# Fitting a nanobody to a mercury transport protein

The nanobody covers a patch of helix and adjoining loops on the periplasmic component of the mercuric transport protein from Pseudomonadota. This surface presents two cysteines, several hydrophobic side chains, exposed backbone, a lysine and an arginine. None of these binders has been made or assayed, so every structure and outcome is computed.

Target sequence: MKIKWAAMVLLFFGSVTSYAAEADQTVVFDVQKMTCATCPIAVRTAIRRVDGVKSVRVSFEDKSAVVTFDPSTTSTAVIAKASTDVGFPATARVSE

Starting nanobody: EVQLVESGGGLVQAGGSLRLSCVASGIAIESMYLAWYRQPPGNERDWVATIISSNINYADSVKGRFTVSRDNAKNTLYLQMNSLEPEDTATYYCWDILRGIWGQGTLVTVSS

The two are predicted to dock like this:
């Protein structure tokens, strides 16, 4: 006896796509033209103003800024522009 | 309260010179982290120069033509602009980097 049944299983993609909140990222920026010992204060102040920045450490000796930020709110391009726009050109070391 | 007031803008022929002033009140200018910005008509603001203590950084587009200085007795920041070009036409602002305070701006128009 042949039993043919075509069960058309309509798979509803009712998957609850729970997107986990993106983890904070920490990126190192190279910061140019920091030629005075107090220049890092301007860079830190400018970067802290960026919405989504959680912490900033600026090193005069290393000519760098270590920035922790929420990638859903801001980006390395926005952070670099903040430093650049106060006279200290910045580039992220991680080029992605 | 801290305030910044720019002045000295005007109409000048290409190749000419102007000196802009930014008078600070409420804090001694030598302790301020200051910058000059400009906003060309219909465009975004552009950084021009920054002065922190004795350190002065210039944008490449103005280096050699513009000079920043201060007079601490007058609590005033200056921007000396020489060899002006039509592309220098903008409203010029001084800005307190640490406090985020802008002046009202002064218009510079460079005609050919």
């Amino acid at each position: 006896m042949k039993i043919k049944w075509a069960a058309m299983v309509l798979l509803f993609f009712g998957s609850v796509t729970s997107y986990a909140a993106e983890a904070d990222q920490t990126v190192v920026f190279d910061v140019q033209k920091m030629t005075c010992a107090t220049c890092p204060i301007a860079v830190r102040t400018a970067i802290r103003r960026v919405d989504g920045v959680k912490s900033v450490r600026v090193s005069f000796e290393d000519k760098s800024a270590v920035v922790t930020f929420d990638p859903s709110t801001t980006s390395t391009a926005v952070i670099a522009k903040a430093s650049t726009d106060v006279g200290f050109p910045a580039t992220a070391r991680v080029s992605e | 309260e801290v305030q910044l007031v720019e002045s000295g803008g005007g109409l000048v022929q290409a190749g000419g010179s102007l000196r802009l002033s930014c008078v600070a009140s409420g804090i001694a200018i030598e302790s301020m982290y200051l910058a000059w910005y400009r906003q060309p008509p219909g465009n975004e603001r552009d950084w021009v120069a920054t002065i922190i203590s004795s350190n002065i950084n210039y944008a490449d587009s103005v280096k050699g033509r513009f000079t920043v200085s201060r007079d601490n007795a007058k609590n005033t920041l200056y921007l000396q602009m020489n060899s002006l070009e039509p592309e220098d036409t903008a409203t010029y602002y001084c800005w307190d980097i640490l406090r985020g305070i802008w002046g009202q701006g002064t218009l510079v128009t460079v005609s050919s």

Numbering runs sequentially along each chain rather than following an antibody scheme. Every mutation is in the binder, and each step modifies the incumbent, the best design so far.

## 1. L98Y

In CDR3, L98 rests against the target's I41 and T45, while its backbone hydrogen-bonds to R49. Is predicted binding impaired by L98Y?

Yes, severely, and the starting design stays. No reliable bound arrangement emerges, perhaps because the ring is too bulky to lie where leucine does.

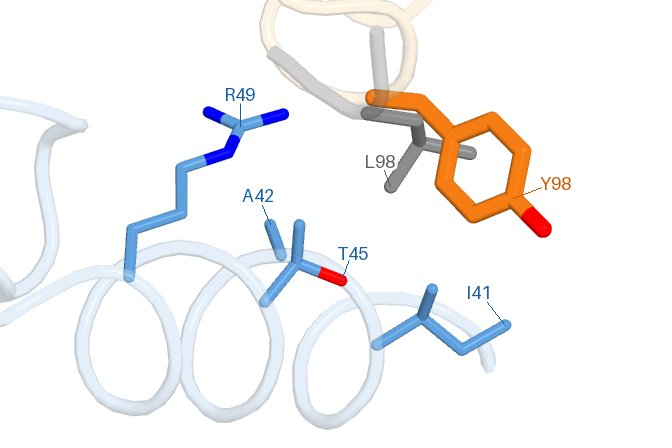
L98Y beside target I41, A42, T45 and R49, with the old side chain gray, the new one orange and target residues blue. Only one of the repeated predictions is pictured each time, with dashes for its possible hydrogen bonds; a bond that most other predictions lack is treated as absent in the text.

## 2. I97L and G100D

CDR3's I97 contacts target A42 and V86 and makes a backbone hydrogen bond to R49, which G100 only grazes. Do I97L and G100D improve complementarity?

Yes, predicted binding improves, and both enter the incumbent. L97 keeps those contacts and also reaches target T45, while D100 settles against R49. Leucine's more distant branch point may suit the helix, and an acid suits an arginine, but the credit cannot be divided.

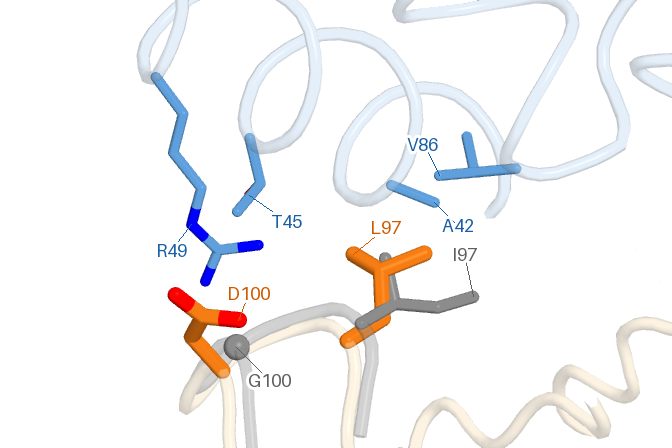
I97L and G100D with target A42, T45, R49 and V86.

## 3. I52L and L98N

I52, in CDR2, touches target C36 and F88; L98 meets T45 and bonds to R49 through its backbone. With I52L and L98N, does predicted binding go up, down or stay flat?

Down, a long way, so neither is kept. The variant finds no dependable placement. Reshaping one hydrophobic contact or making the other polar could be responsible.

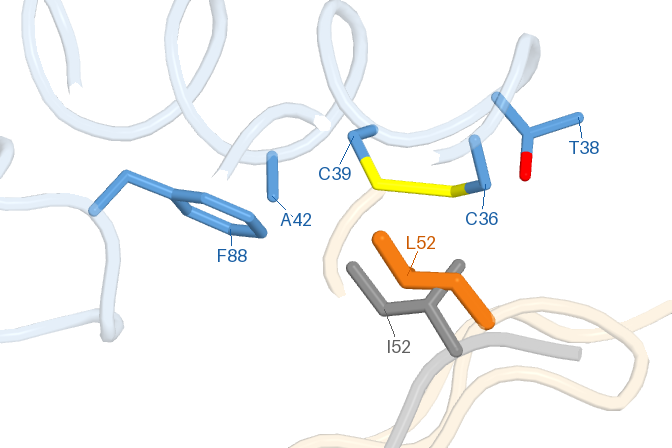
I52L among target C36, T38, C39, A42 and F88.

## 4. I52V

Again I52 starts against target C36 and F88. Does trimming it with I52V impair modelled binding?

No, it is roughly preserved, and the incumbent stands. Valine retains C36 and trades F88 for C39, while binder K63 comes near the like-charged target K33. A smaller hydrophobic side chain with the same branching seems acceptable here.

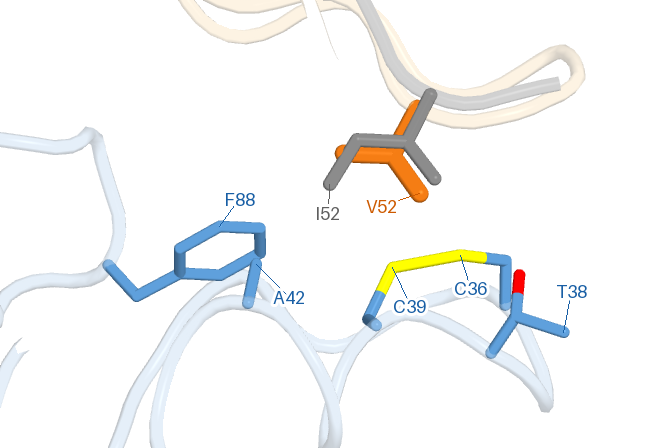
I52V with target C36, T38, C39, A42 and F88.

## 5. D100E

The binder's D100 lies against target R49. Does the longer acid of D100E make a better fit?

No, predicted binding is about the same, so aspartate stays. E100 forms a salt bridge with R49, and the backbone of binder Y58 hydrogen-bonds to target K33. The bridge may gain little because water competes for the charges and a flexible side chain must be held still.

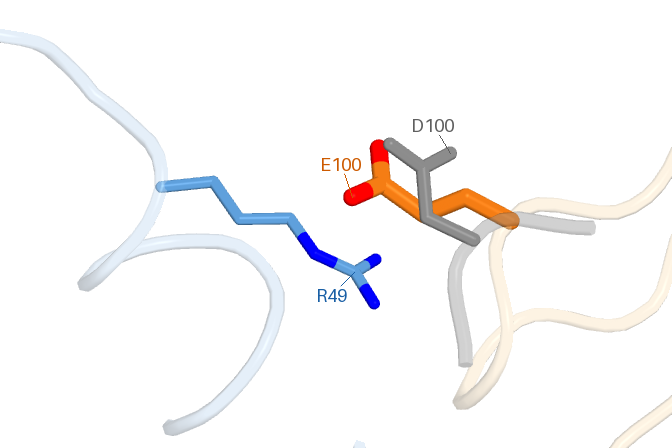
D100E next to target R49.

## 6. D100L

D100L puts a hydrocarbon side chain in place of the acid touching target R49. Up, down or flat for predicted binding?

Sharply down, and the mutation is dropped. No trustworthy complex is found. Leucine is close to aspartate in shape, so the loss of polarity beside a charged partner is a plausible cause.

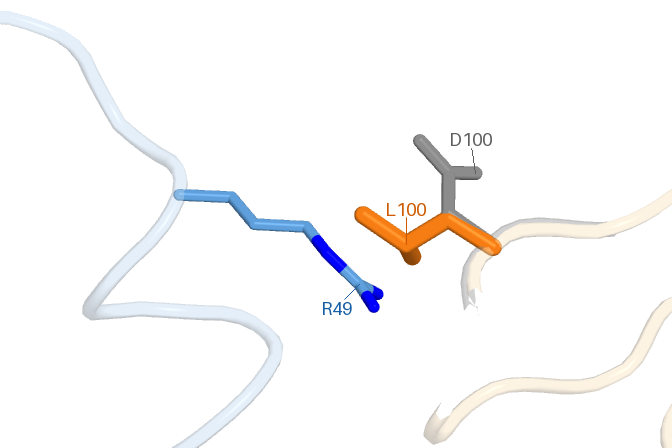
D100L near target R49, with the variant laid onto the earlier design's pose.

## 7. I52L and N55V

In CDR2, I52 contacts target C36 and F88, while N55 hydrogen-bonds to T35 and rests on both cysteines, C36 and C39. Is binding expected to suffer from I52L with N55V?

Yes, greatly, and the incumbent holds. L52 shifts to target C39, A42 and F88, and V55 retains only C36. Elsewhere, binder Y33 bonds to T38, binder T50 touches V86, and binder K63 approaches target K33. Losing the T35 hydrogen bond may be costly, though leucine at 52 is again a suspect.

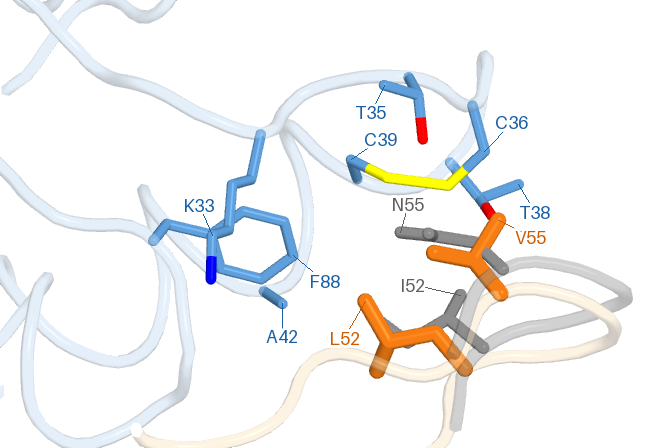
I52L and N55V with target K33, T35, C36, T38, C39, A42 and F88.

## 8. Y33I

CDR1's Y33 hydrogen-bonds to the backbone of target T38 and leans on I41 and A42. Does Y33I improve complementarity?

Yes, predicted binding improves, making this the new incumbent. Isoleucine keeps I41 and A42 without the hydrogen bond. Binder I52 now sits against target T38 and C39, while L98 leaves T45. Removing the ring may let CDR2 settle closer to the helix.

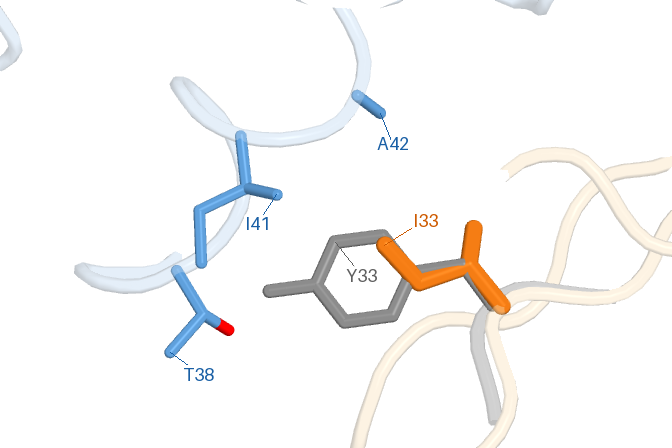
Y33I facing target T38, I41 and A42.

## 9. L97Y and D100I

Binder L97 spans target A42, T45 and V86, its backbone bonded to R49, and D100 also touches R49. Which way do L97Y and D100I move predicted binding?

Far down, and both are discarded. The variant has no convincing bound position. D100I echoes the hydrophobic change of step 6, and tyrosine may crowd position 97; either could suffice.

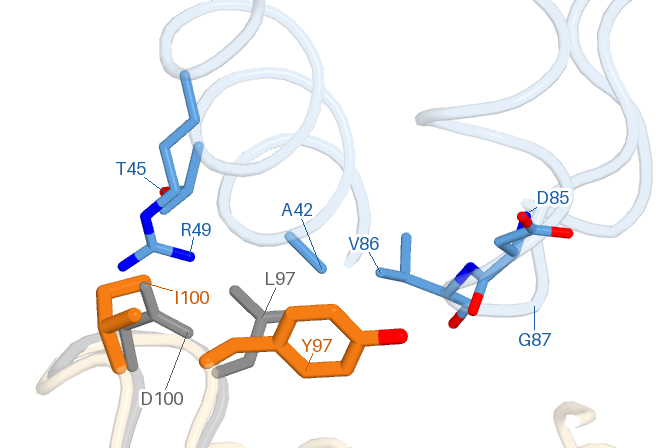
L97Y and D100I, laid onto the earlier design's pose, with target A42, T45, R49, D85, V86 and G87.

## 10. T50F

CDR2's T50 hydrogen-bonds to the backbone of target V86. Does T50F impair predicted binding?

Yes, badly, so threonine remains. The complex cannot be placed with any certainty. Phenylalanine has no hydroxyl to make that bond, and its ring probably lacks room so near the target's main chain.

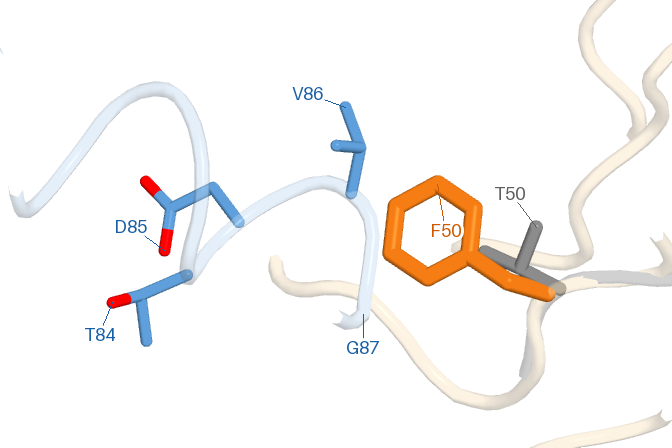
T50F, laid onto the earlier design's pose, beside target T84, D85, V86 and G87.

## 11. I52V and L97I

Binder I52 touches target T38 and C39; L97 touches A42, T45 and V86, with its backbone bond to R49. Do I52V and L97I make the surfaces match better?

No, predicted binding worsens, and the pair is set aside. V52 adds target C36 and F88, and binder L98 regains T45, but I97 loses A42 and T45. Since valine was tolerated in step 4, suspicion falls on position 97, although the background has changed.

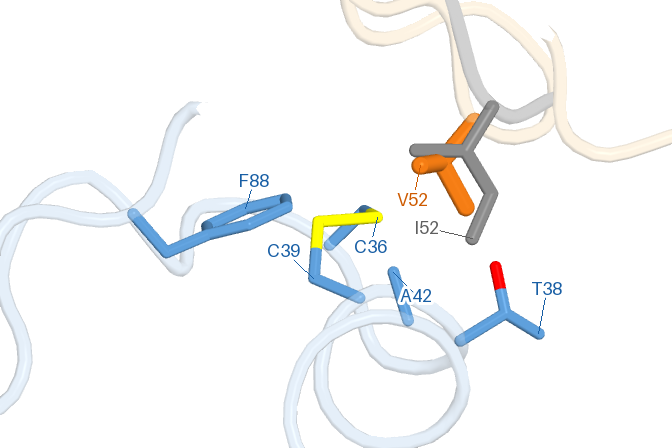
I52V amid target C36, T38, C39, A42 and F88.

## 12. S53G

S53, in CDR2, only brushes target T38. Is predicted binding up, down or flat with S53G?

Essentially flat, leaving the incumbent in place. Glycine makes no persistent contact with the target, which suggests the serine contributes little.

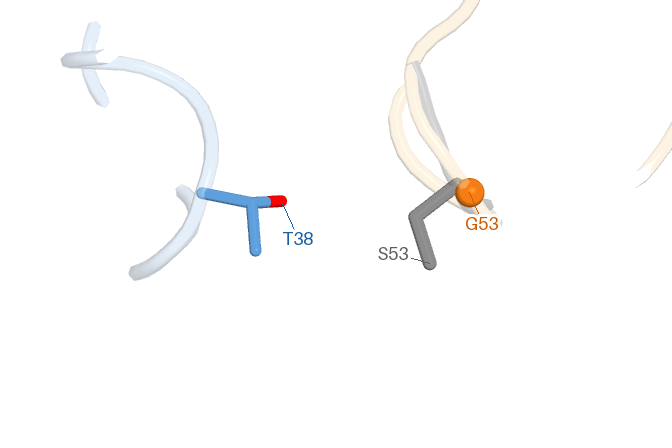
S53G near target T38.

## 13. I52T

The binder's I52 rests against target T38 and C39. Is modelled binding impaired by I52T?

Yes, heavily, and it is not retained. T52 touches only target C36, though binder S53 gains a hydrogen bond to T38 and L98 meets T45. Threonine resembles valine with a hydroxyl replacing a methyl, so this site appears to need hydrophobic character as well as shape.

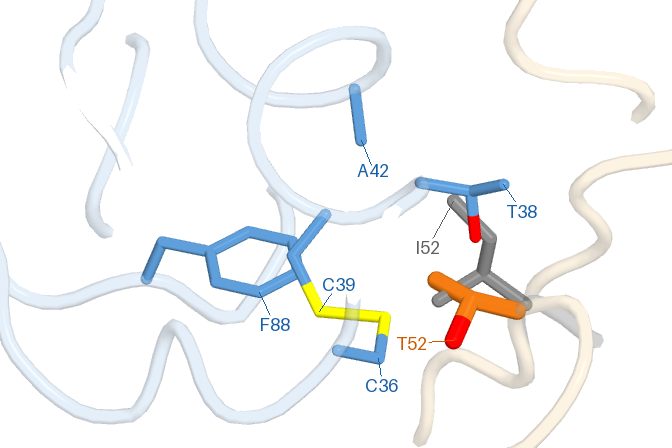
I52T with target C36, T38, C39, A42 and F88.

## 14. L98Y and R99V

In CDR3, L98 holds target R49 by a backbone hydrogen bond, and R99 scarcely reaches that same residue. Do L98Y and R99V improve the fit?

No, predicted binding is far worse, and the incumbent continues. No credible binding arrangement appears. L98Y did this alone in step 1, so we learn little about R99V.

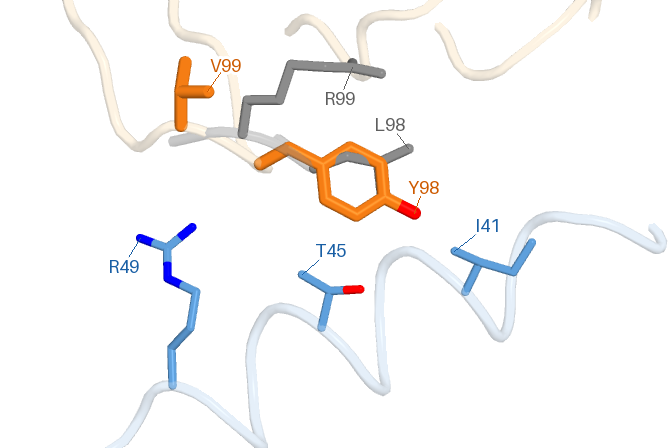
L98Y and R99V with target I41, T45 and R49.

## 15. I52V and D100S

Binder I52 contacts target T38 and C39, and D100 contacts R49. Where does predicted binding go with I52V and D100S together?

Up, and both join the incumbent. V52 nestles among target C36, T38, C39 and F88, while S100 hardly meets R49. Evidently an acid is not required at 100. Valine's broader contact may help, but it also appeared in step 11, and neither mutation is tested alone in this background.

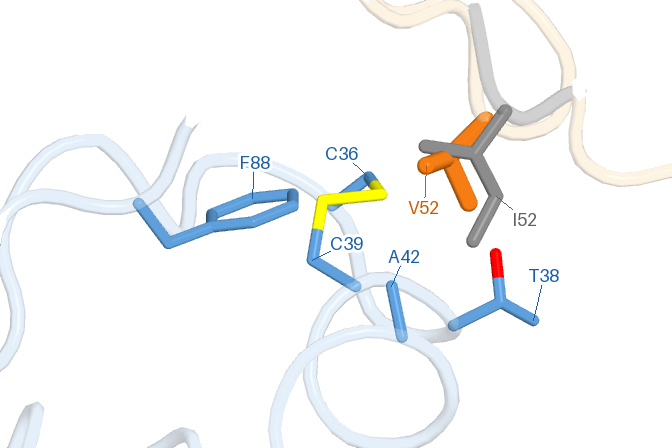
I52V surrounded by target C36, T38, C39, A42 and F88.

## 16. N57V and L98Y

CDR2's N57 lies against target K33 and hydrogen-bonds to the backbones of K33 and G87; L98 bonds to R49 through its own backbone. Are N57V and L98Y predicted to impair binding?

Yes, by a wide margin, so neither carries forward. Those bonds vanish, leaving V57 against target F88 and Y98 against T45. Binder residues 52, 53 and 55 make new contacts with target T38, but V52 loses both cysteines and W47 loses D85. Valine cannot replace the amide's bonds, yet L98Y's history prevents us from blaming N57V alone.

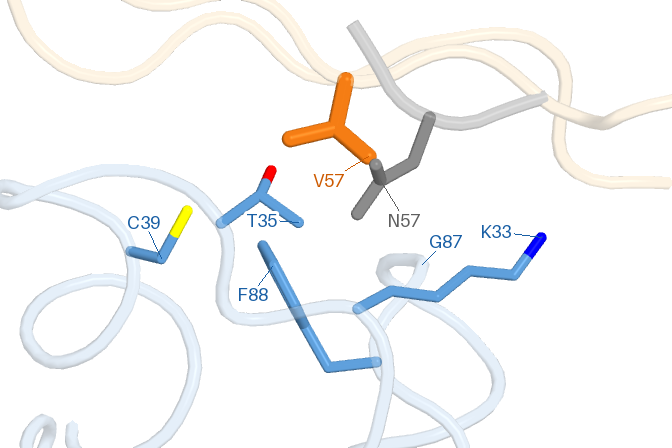
N57V with target K33, T35, C39, G87 and F88.

## 17. V52I and S100Y

Binder V52 touches target C36, T38, C39 and F88, while S100 sits at the fringe of R49. Do V52I and S100Y improve complementarity?

No, predicted binding falls steeply, and the incumbent is unchanged. I52 keeps only T38 and C39, and Y100 lies against R49. Because isoleucine served in earlier incumbents, the large, mostly hydrophobic tyrosine is the likelier cause, though its contact does not show why.

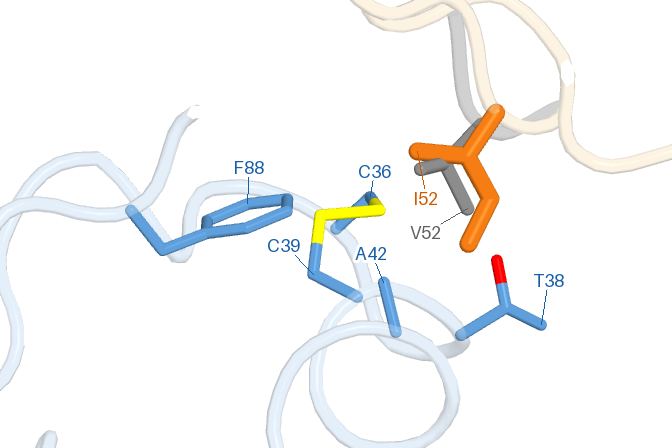
V52I with target C36, T38, C39, A42 and F88.

## The best design

The incumbent from step 15 is the best overall, with Y33I, I52V, I97L and G100S relative to the start. Its interface is modelled with confidence, and its predicted binding is far better than the starting nanobody's.

Final sequence: EVQLVESGGGLVQAGGSLRLSCVASGIAIESMILAWYRQPPGNERDWVATIVSSNINYADSVKGRFTVSRDNAKNTLYLQMNSLEPEDTATYYCWDLLRSIWGQGTLVTVSS

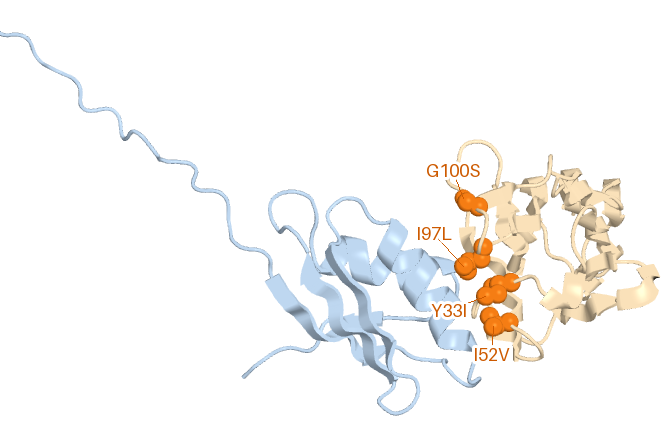
The whole final complex, with the target pale blue, the binder pale orange and side chains that differ from the start as orange spheres.

## What this target wants

The predictions favor aliphatic side chains of moderate size along the target's helix and cysteines: binder I33 against I41 and A42, V52 among C36, T38, C39 and F88, and L97 across A42, T45 and V86. Isoleucine also serves at 52. Leucine is the best-supported choice at 98, whose backbone joins that of 97 in holding target R49.

They also favor keeping the binder's polar anchors to the target: T50 to the backbone of V86, N55 to T35, and N57 to the backbones of K33 and G87, though the asparagines were changed only in pairs with other residues. Binder Y37 bonds to the backbone of target D85, and W47 and W95 cover the region around V86; these three were never varied.

At binder position 100, the predictions favor a polar residue such as serine, aspartate or glutamate, with no evident reward for a salt bridge. They argue against large hydrophobic residues there, phenylalanine at 50, tyrosine at 98 and threonine at 52, and, less firmly, against leucine at 52 and tyrosine at 97.